# A helical minibinder against a SnoaL-like polyketide cyclase

The starting design was a 70-residue helical minibinder, and its target was a SnoaL-like polyketide cyclase from Halobacteria. All structures and effects described here were computed, and none was measured.

Target sequence: MTTETNQKLVRRDAEEIWSKGKTEIIDEIYDEDFVLHDPSSPNEEQGREEYREYVETFRRAFPDARYRVDIELAEDDLVSLRYTARGTHEGERVTVSGMEMYRVEDGNIVEMWTNYDALGLLQQLDVLPSLDELTREESAD

Starting binder: MNKILRSLKAAIENPDRPPYKDFKKAVWELIQEVLSGKSGKTPEEYREKFKKIFRKFIEEMEKELEEEEQ

Structure prediction before any mutation:
């Protein structure tokens, strides 16, 4: 498999699955033994069905979501992306960036590492207390 | 504040400590709840829930550290 072919496969993930919501494509391009690595999750060894649920959760939360691939690099069996996502959740507009690395074998995504700005997401949704609020309430009262 | 700093230091030094793992799980679950939109909570109610999660983490970490000192 060429790096260009691997990049095209990964671009389908961003464009068809994430931006268009065609989650049935997950069965076509993700290996049945696919492994997701998400350091923000407490769950060990998430697979293809957990990834589908993850995508569907974000798609429902941000029905107007748009995903833009800002930087793409590929070498051997790896493709790496930096992306910017924008959407609206319950009236709150957010912009989140993230980075993902994919391993591709025989035309299928077999492994992915994802890191997105979850702190920024929660701050923009106004669902986190400030650091002062977490510490001041214990000290100032 | 001294309790908070001590607890955060302990979590950094050993991220497998049960109070920290429980904290990460609770935060993950909060994120899923926020994104689902199903709870009906306001942003203020979510901020209060986060504060409770954080306080529980601190309490449990302080208890673990105290037991280690015994």
């Amino acid at each position: 498999m060429t790096t260009e072919t691997n990049q095209k496969l990964v671009r389908r993930d961003a464009e068809e699955i994430w931006s268009k919501g065609k989650t049935e494509i997950i069965d076509e391009i993700y290996d049945e033994d696919f492994v997701l690595h998400d350091p923000s999750s407490p769950n060990e060894e998430q697979g293809r069905e957990e990834y589908r649920e993850y995508v569907e959760t974000f798609r429902r939360a941000f029905p107007d979501a748009r995903y833009r691939v800002d930087i793409e690099l590929a070498e051997d069996d790896l493709v790496s992306l930096r992306y910017t996502a924008r959407g609206t959740h319950e009236g709150e507009r957010v912009t989140v960036s993230g980075m993902e690395m994919y391993r591709v074998e025989d035309g299928n995504i077999v492994e992915m590492w994802t890191n997105y700005d979850a702190l920024g997401l929660l701050q923009q949704l106004d669902v986190l207390p400030s650091l002062d609020e977490l510490t001041r309430e214990e000290s100032a009262d | 504040m001294n309790k908070i700093l001590r607890s955060l230091k302990a979590a950094i030094e050993n991220p497998d400590r049960p109070p920290y793992k429980d904290f990460k799980k609770a935060v993950w679950e909060l994120i899923q709840e926020v994104l689902s939109g199903k709870s009906g909570k306001t942003p203020e109610e979510y901020r209060e829930k986060f504060k409770k999660i954080f306080r529980k983490f601190i309490e449990e970490m302080e208890k673990e550290l105290e037991e280690e000192e015994q």

The binder's second helix placed L35 among target T57, F58, A61 and F62, I31 against target L122, and W28 along the target's S40–P42 loop. Its third helix followed target D126–P129 and L134, using P43, Y46, R47, F50 and F54. Binder M1 and I4 rested on target T135.

Each variant was compared with the parent sequence, meaning the best design up to that point.

## L35I, Y46A and F54Q

Together, L35I, Y46A and F54Q were a large step backward in predicted binding. The variant could not be placed reliably on the target. All three substitutions altered nonpolar contacts, with target F58, V127 and L134 respectively, so none could be singled out.

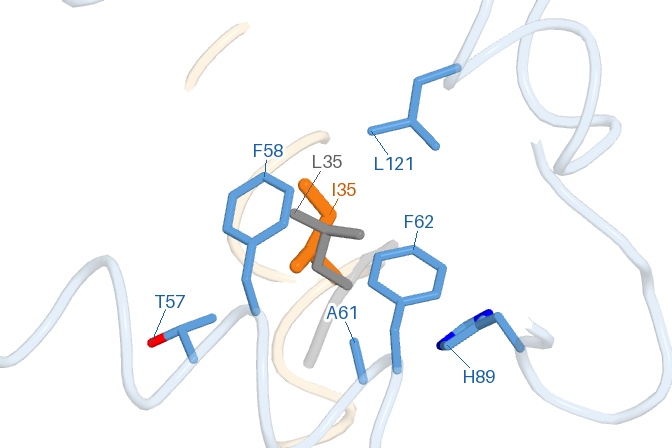
L35I near target T57, F58, A61 and F62, with the old side chain gray, the new one orange and target residues blue. The close-ups each come from a single predicted structure, whose polar contacts are dashed; the text follows the consensus of the predictions, so the two can differ.

## I31E, L35F and F54Q

Much weaker binding was computed for I31E, L35F and F54Q. E31 exchanged contact with target L122 for a hydrogen bond to target Y116, and Q54 hydrogen-bonded to the backbone of target L134. F35 kept leucine's partners and added target L121, while binder M1 left target T135. The new hydrogen bonds may have been poor compensation for lost nonpolar packing.

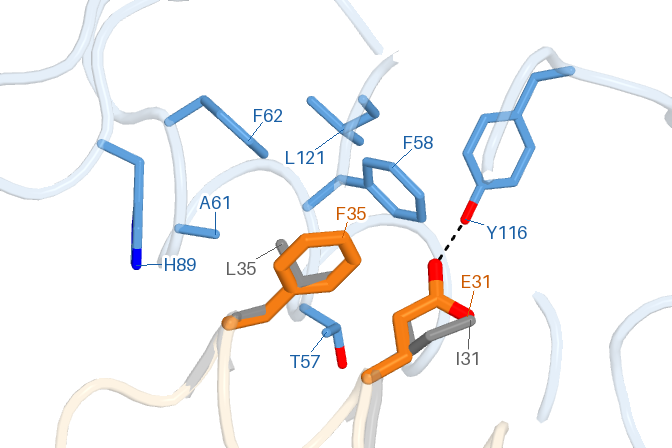
L35F and I31E with target F58, F62, Y116 and L121.

## Q32A, L35P and R55Q

The expectation for Q32A, L35P and R55Q was greatly weakened binding. Positions 32 and 55 had only grazed the target. P35 lost target T57 and F58, binder W28 lost target S41 and P42, and the backbone hydrogen bond from binder V34 to target H89 disappeared. Proline lacks an amide hydrogen and may have distorted the helix.

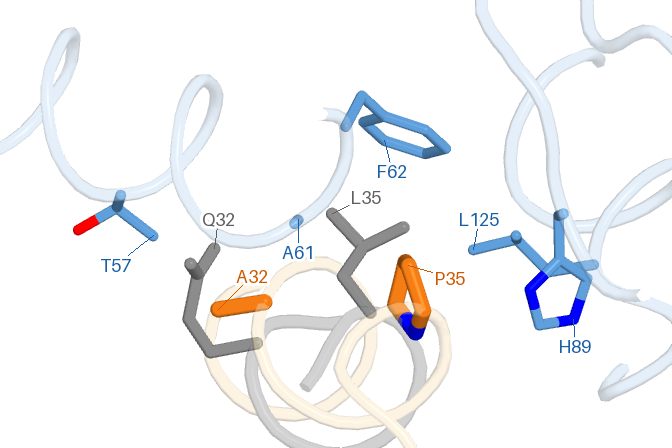
L35P and Q32A with target T57, A61, F62 and L125, the old binder superimposed on the new pose.

## I4L, L35E and F54L

With I4L, L35E and F54L, the target was predicted to be held far more weakly. No dependable binding mode emerged. Two substitutions preserved hydrophobic character, which made the carboxylate introduced near target F58 and F62 a plausible, though unproven, cause.

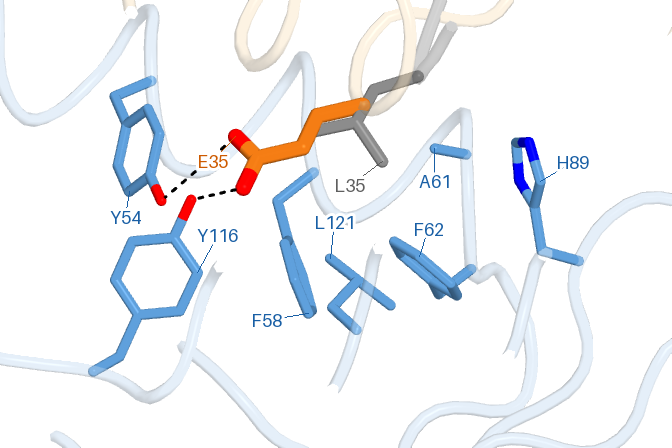
L35E near target F58, A61, F62 and L121.

## I31K, P43K and R47Q

In predicted binding, I31K, P43K and R47Q improved on the parent sequence. K31 retained contact with target L122 and added a hydrogen bond to target Y116, a dual role suited to lysine's long aliphatic stem and terminal amine. K43 formed a salt bridge with target E92. Q47 gave up arginine's salt bridge to target D126 but kept the hydrogen bond to its backbone. The contributions could not be separated, and all three were carried forward.

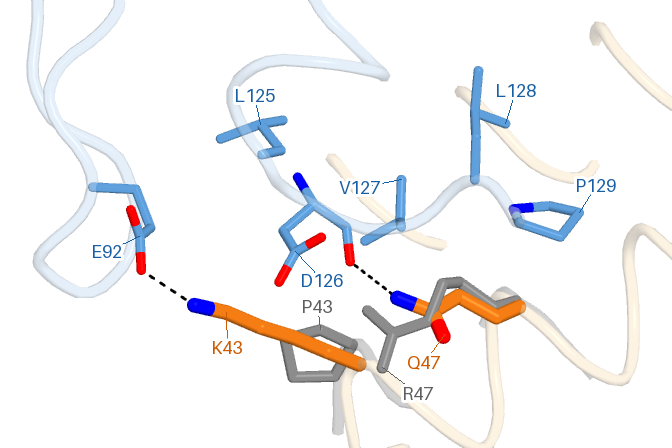
R47Q and P43K with target E92, D126, V127 and P129.

## Y46R

Weaker binding was computed for Y46R. R46 still touched target V127 and gained salt bridges to target E90 and D126. However, binder V34 lost its contacts with target H89 and V127, and binder K43 no longer lay against target E92. The new ion pairs apparently came at the expense of the surrounding fit.

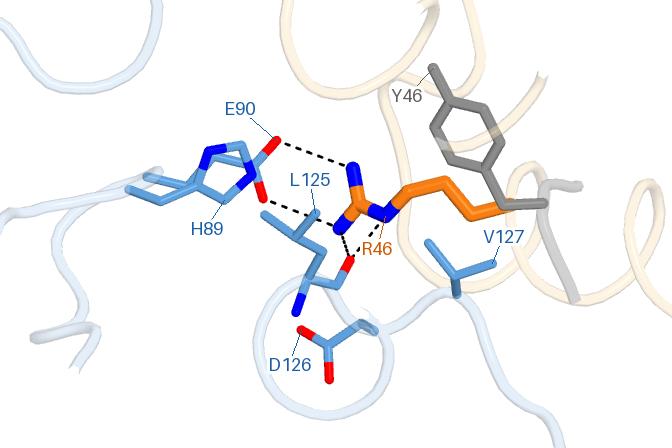
Y46R with target E90, L125, D126 and V127.

## V34Q, L35M and Q47K

V34Q, L35M and Q47K were expected to weaken binding greatly. Q34 added a hydrogen bond to target H89, and K47 replaced the hydrogen bond to target D126's backbone with a salt bridge. Flexible M35 lost target F62, which may have mattered more than these polar gains.

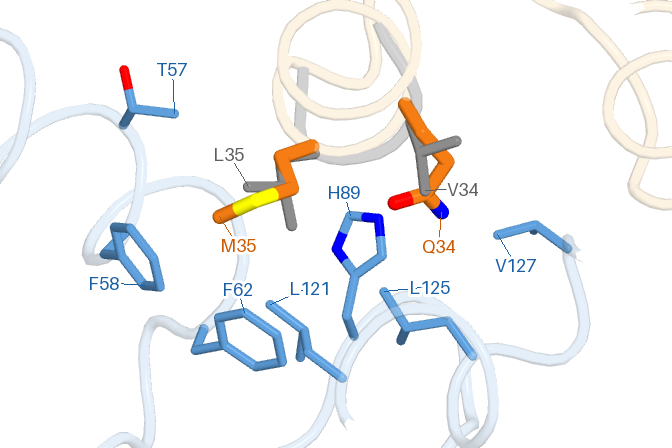
L35M and V34Q with target F58, F62, H89 and V127.

## L35M, Q47S and K51R

Given L35M, Q47S and K51R, the modelled hold on the target was far weaker. M35 again missed target F62. The short S47 made a main-chain hydrogen bond with target V127 but lost target D126 and L128, while R51 left target P129. Any of these losses could have contributed.

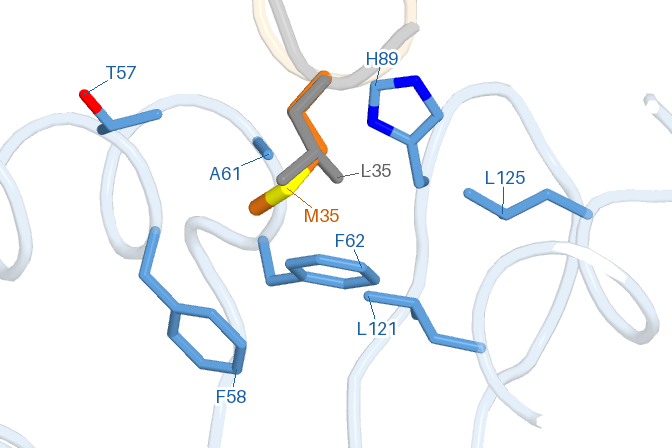
L35M with target T57, F58, A61 and F62.

## K51L

K51L was neither a clear gain nor a clear loss in predicted binding. Leucine kept the contact with target P129 and added target E133 and L134. The position seemed to tolerate a nonpolar side chain without rewarding it, and the parent sequence retained K51.

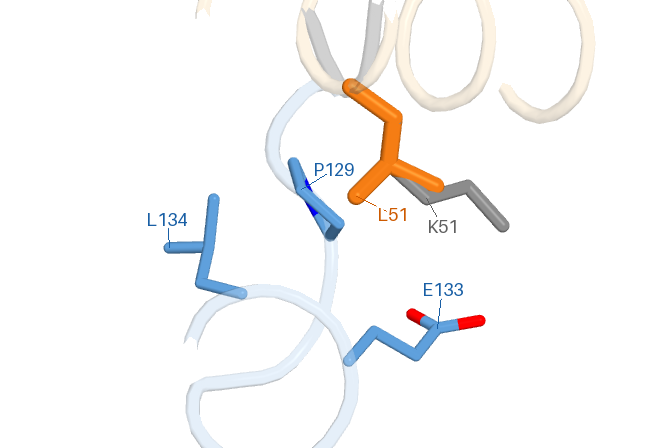
K51L with target P129, E133 and L134.

## L35H

Much weaker binding was computed for L35H. Histidine touched target A61, F62 and L121 but lost target T57 and F58. This lone substitution tied a large penalty directly to position 35, probably because a flat, polar ring fitted the largely nonpolar pocket less well than branched leucine.

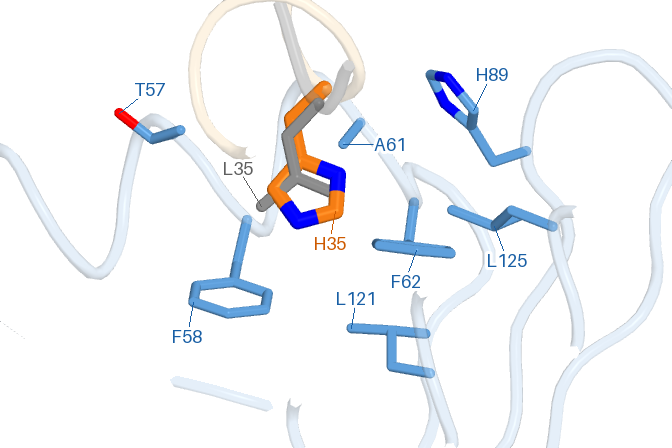
L35H with target T57, F58, A61, F62 and L121.

## F50E

F50E was expected to weaken binding severely. Phenylalanine had covered target L128, P129 and L134, whereas the glutamate variant had no well-defined placement. Removing the ring and bringing a charge to this hydrophobic patch probably cost the binder an anchor.

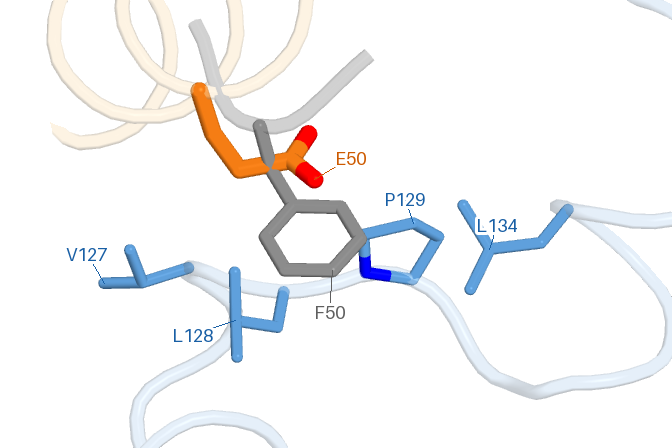
F50E near target L128, P129 and L134.

## K31E, L35Q and Y46A

With K31E, L35Q and Y46A, the predicted grip on the target was far weaker. The binder's position became uncertain. The variant reversed a charge beside target Y116, made the side chain facing target F58 polar, and removed a ring from target V127, leaving several possible causes.

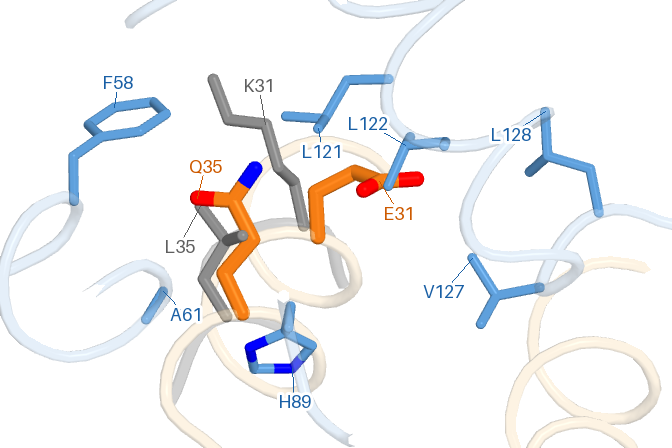
L35Q and K31E near target F58, A61, L121 and L122, the variant overlaid on the earlier design's pose.

## I4L, K31R and R55K

In predicted binding, I4L, K31R and R55K were about level with the parent sequence. L4 stayed on target T135. R31 preserved the contacts with target Y116 and L122 and added hydrogen bonds to target S40, while K55 lost arginine's salt bridge to target E138. Gains and losses may have cancelled, and none of these substitutions was kept.

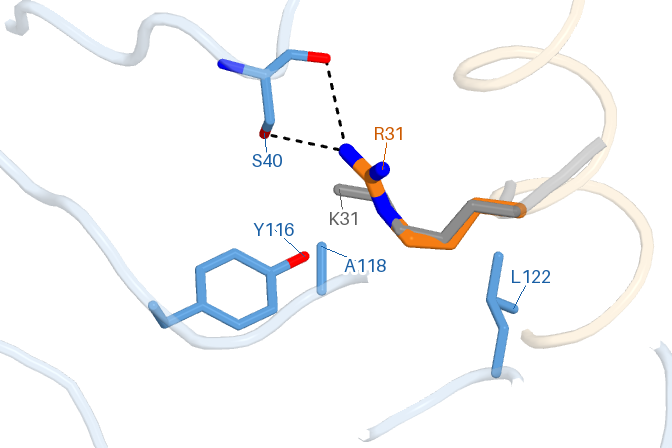
K31R with target S40, Y116, A118 and L122.

## M1H, W28L and K43N

Weaker binding was computed for M1H, W28L and K43N. H1 remained on target T135, and L28 still lay along the target's S40–P42 loop. N43 hydrogen-bonded to the backbone of target L125 but lost the salt bridge to target E92, and binder L35 slipped off target T57. The missing charge or the smaller side chain at 28 could have been responsible.

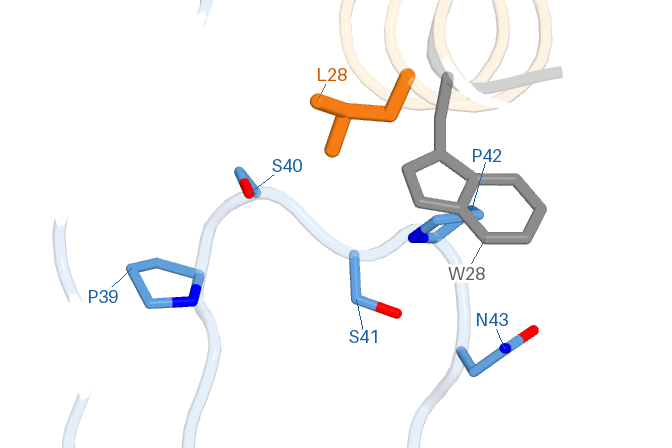
W28L with target S40, S41 and P42.

## Y20A, Y46H and K63E

Y20A, Y46H and K63E were expected to weaken binding greatly. Positions 20 and 63 made no lasting target contact before or after. H46 only brushed target V127, although binder K24 gained contacts with the target's P39–S41 segment. Poorer coverage of the valine may have contributed, but the contacts did not explain so large a decline.

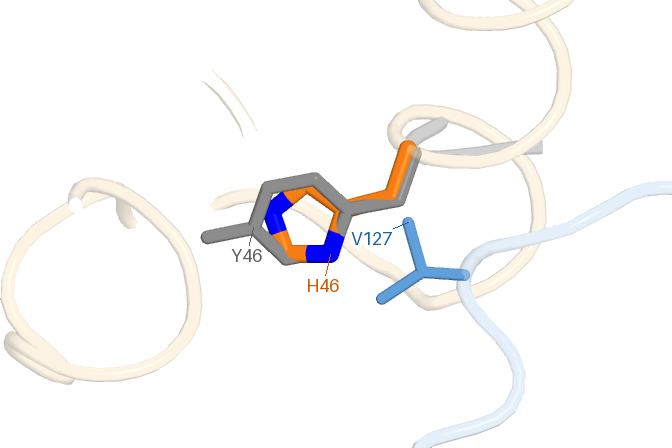
Y46H beside target V127.

## L30F

With L30F, the target was predicted to be held more tightly. Leucine had made no persistent target contact, whereas the larger phenylalanine reached target V127 and L128. The ring probably extended the hydrophobic surface formed by binder V34, Y46 and F50. F30 was carried forward.

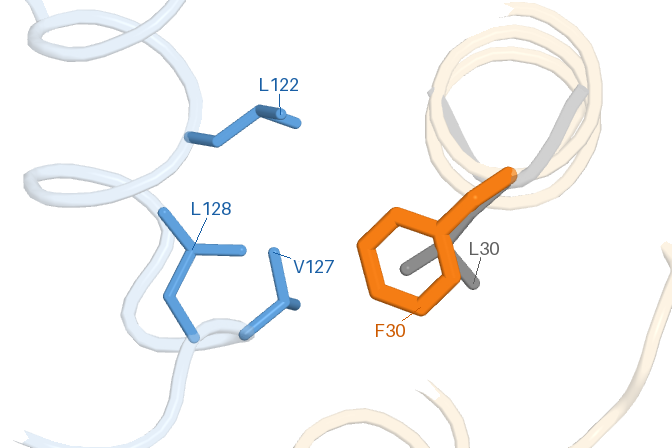
L30F with target L122, V127 and L128.

## Q32L, L35I and F54Y

Q32L, L35I and F54Y were a step backward in predicted binding. L32 hardly engaged the target, and the binder's new Y54 stayed on target L134 while hydrogen-bonding to its backbone. Binder N2 and K3 replaced M1 as partners of target E137. I35 lost target F62, suggesting that even leucine's isomer fitted the pocket less well, although its effect was not isolated.

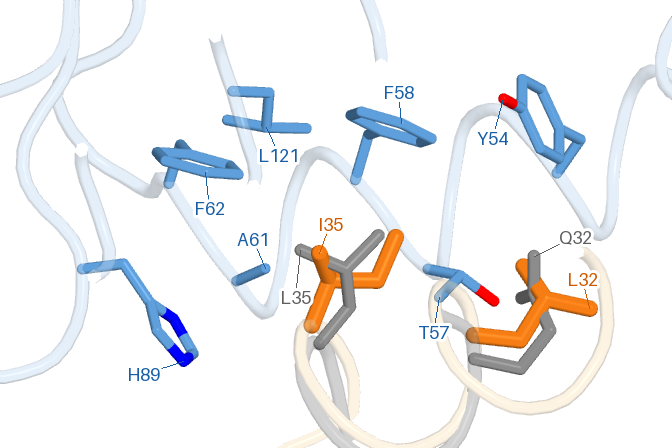
L35I and Q32L with target Y54, T57, F58, A61 and F62.

## What the target wants from a binder

The best design carried L30F, I31K, P43K and R47Q, and was predicted to bind better than the start, with a confidently modelled interface.

Final binder: MNKILRSLKAAIENPDRPPYKDFKKAVWEFKQEVLSGKSGKTKEEYQEKFKKIFRKFIEEMEKELEEEEQ

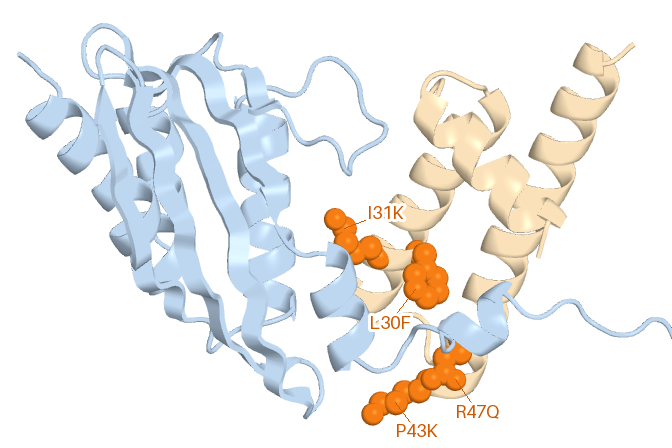
The final complex, with the target pale blue, the binder pale orange and side chains that differ from the start as orange spheres.

The predictions favored a hydrophobic center: binder L35 in the target's T57/F58/A61/F62 pocket, F50 across target L128, P129 and L134, and F30 against target V127 and L128. Each was supported by a single-substitution variant, as was tyrosine over arginine at 46, beside target V127. Binder W28, V34 and F54 also belonged to the favored interface, but were changed only in combinations.

Around this center, the predictions favored long polar side chains, on evidence from grouped substitutions: lysine or perhaps arginine at 31 for target Y116 and L122, lysine at 43 for target E92, and glutamine at 47 for target D126. Position 51 accepted lysine or leucine.

The changes to avoid, by these predictions, were replacing L35, putting a carboxylate at 50, and removing Y46. Added hydrogen bonds and salt bridges did not ensure better predicted binding, especially when existing packing was lost.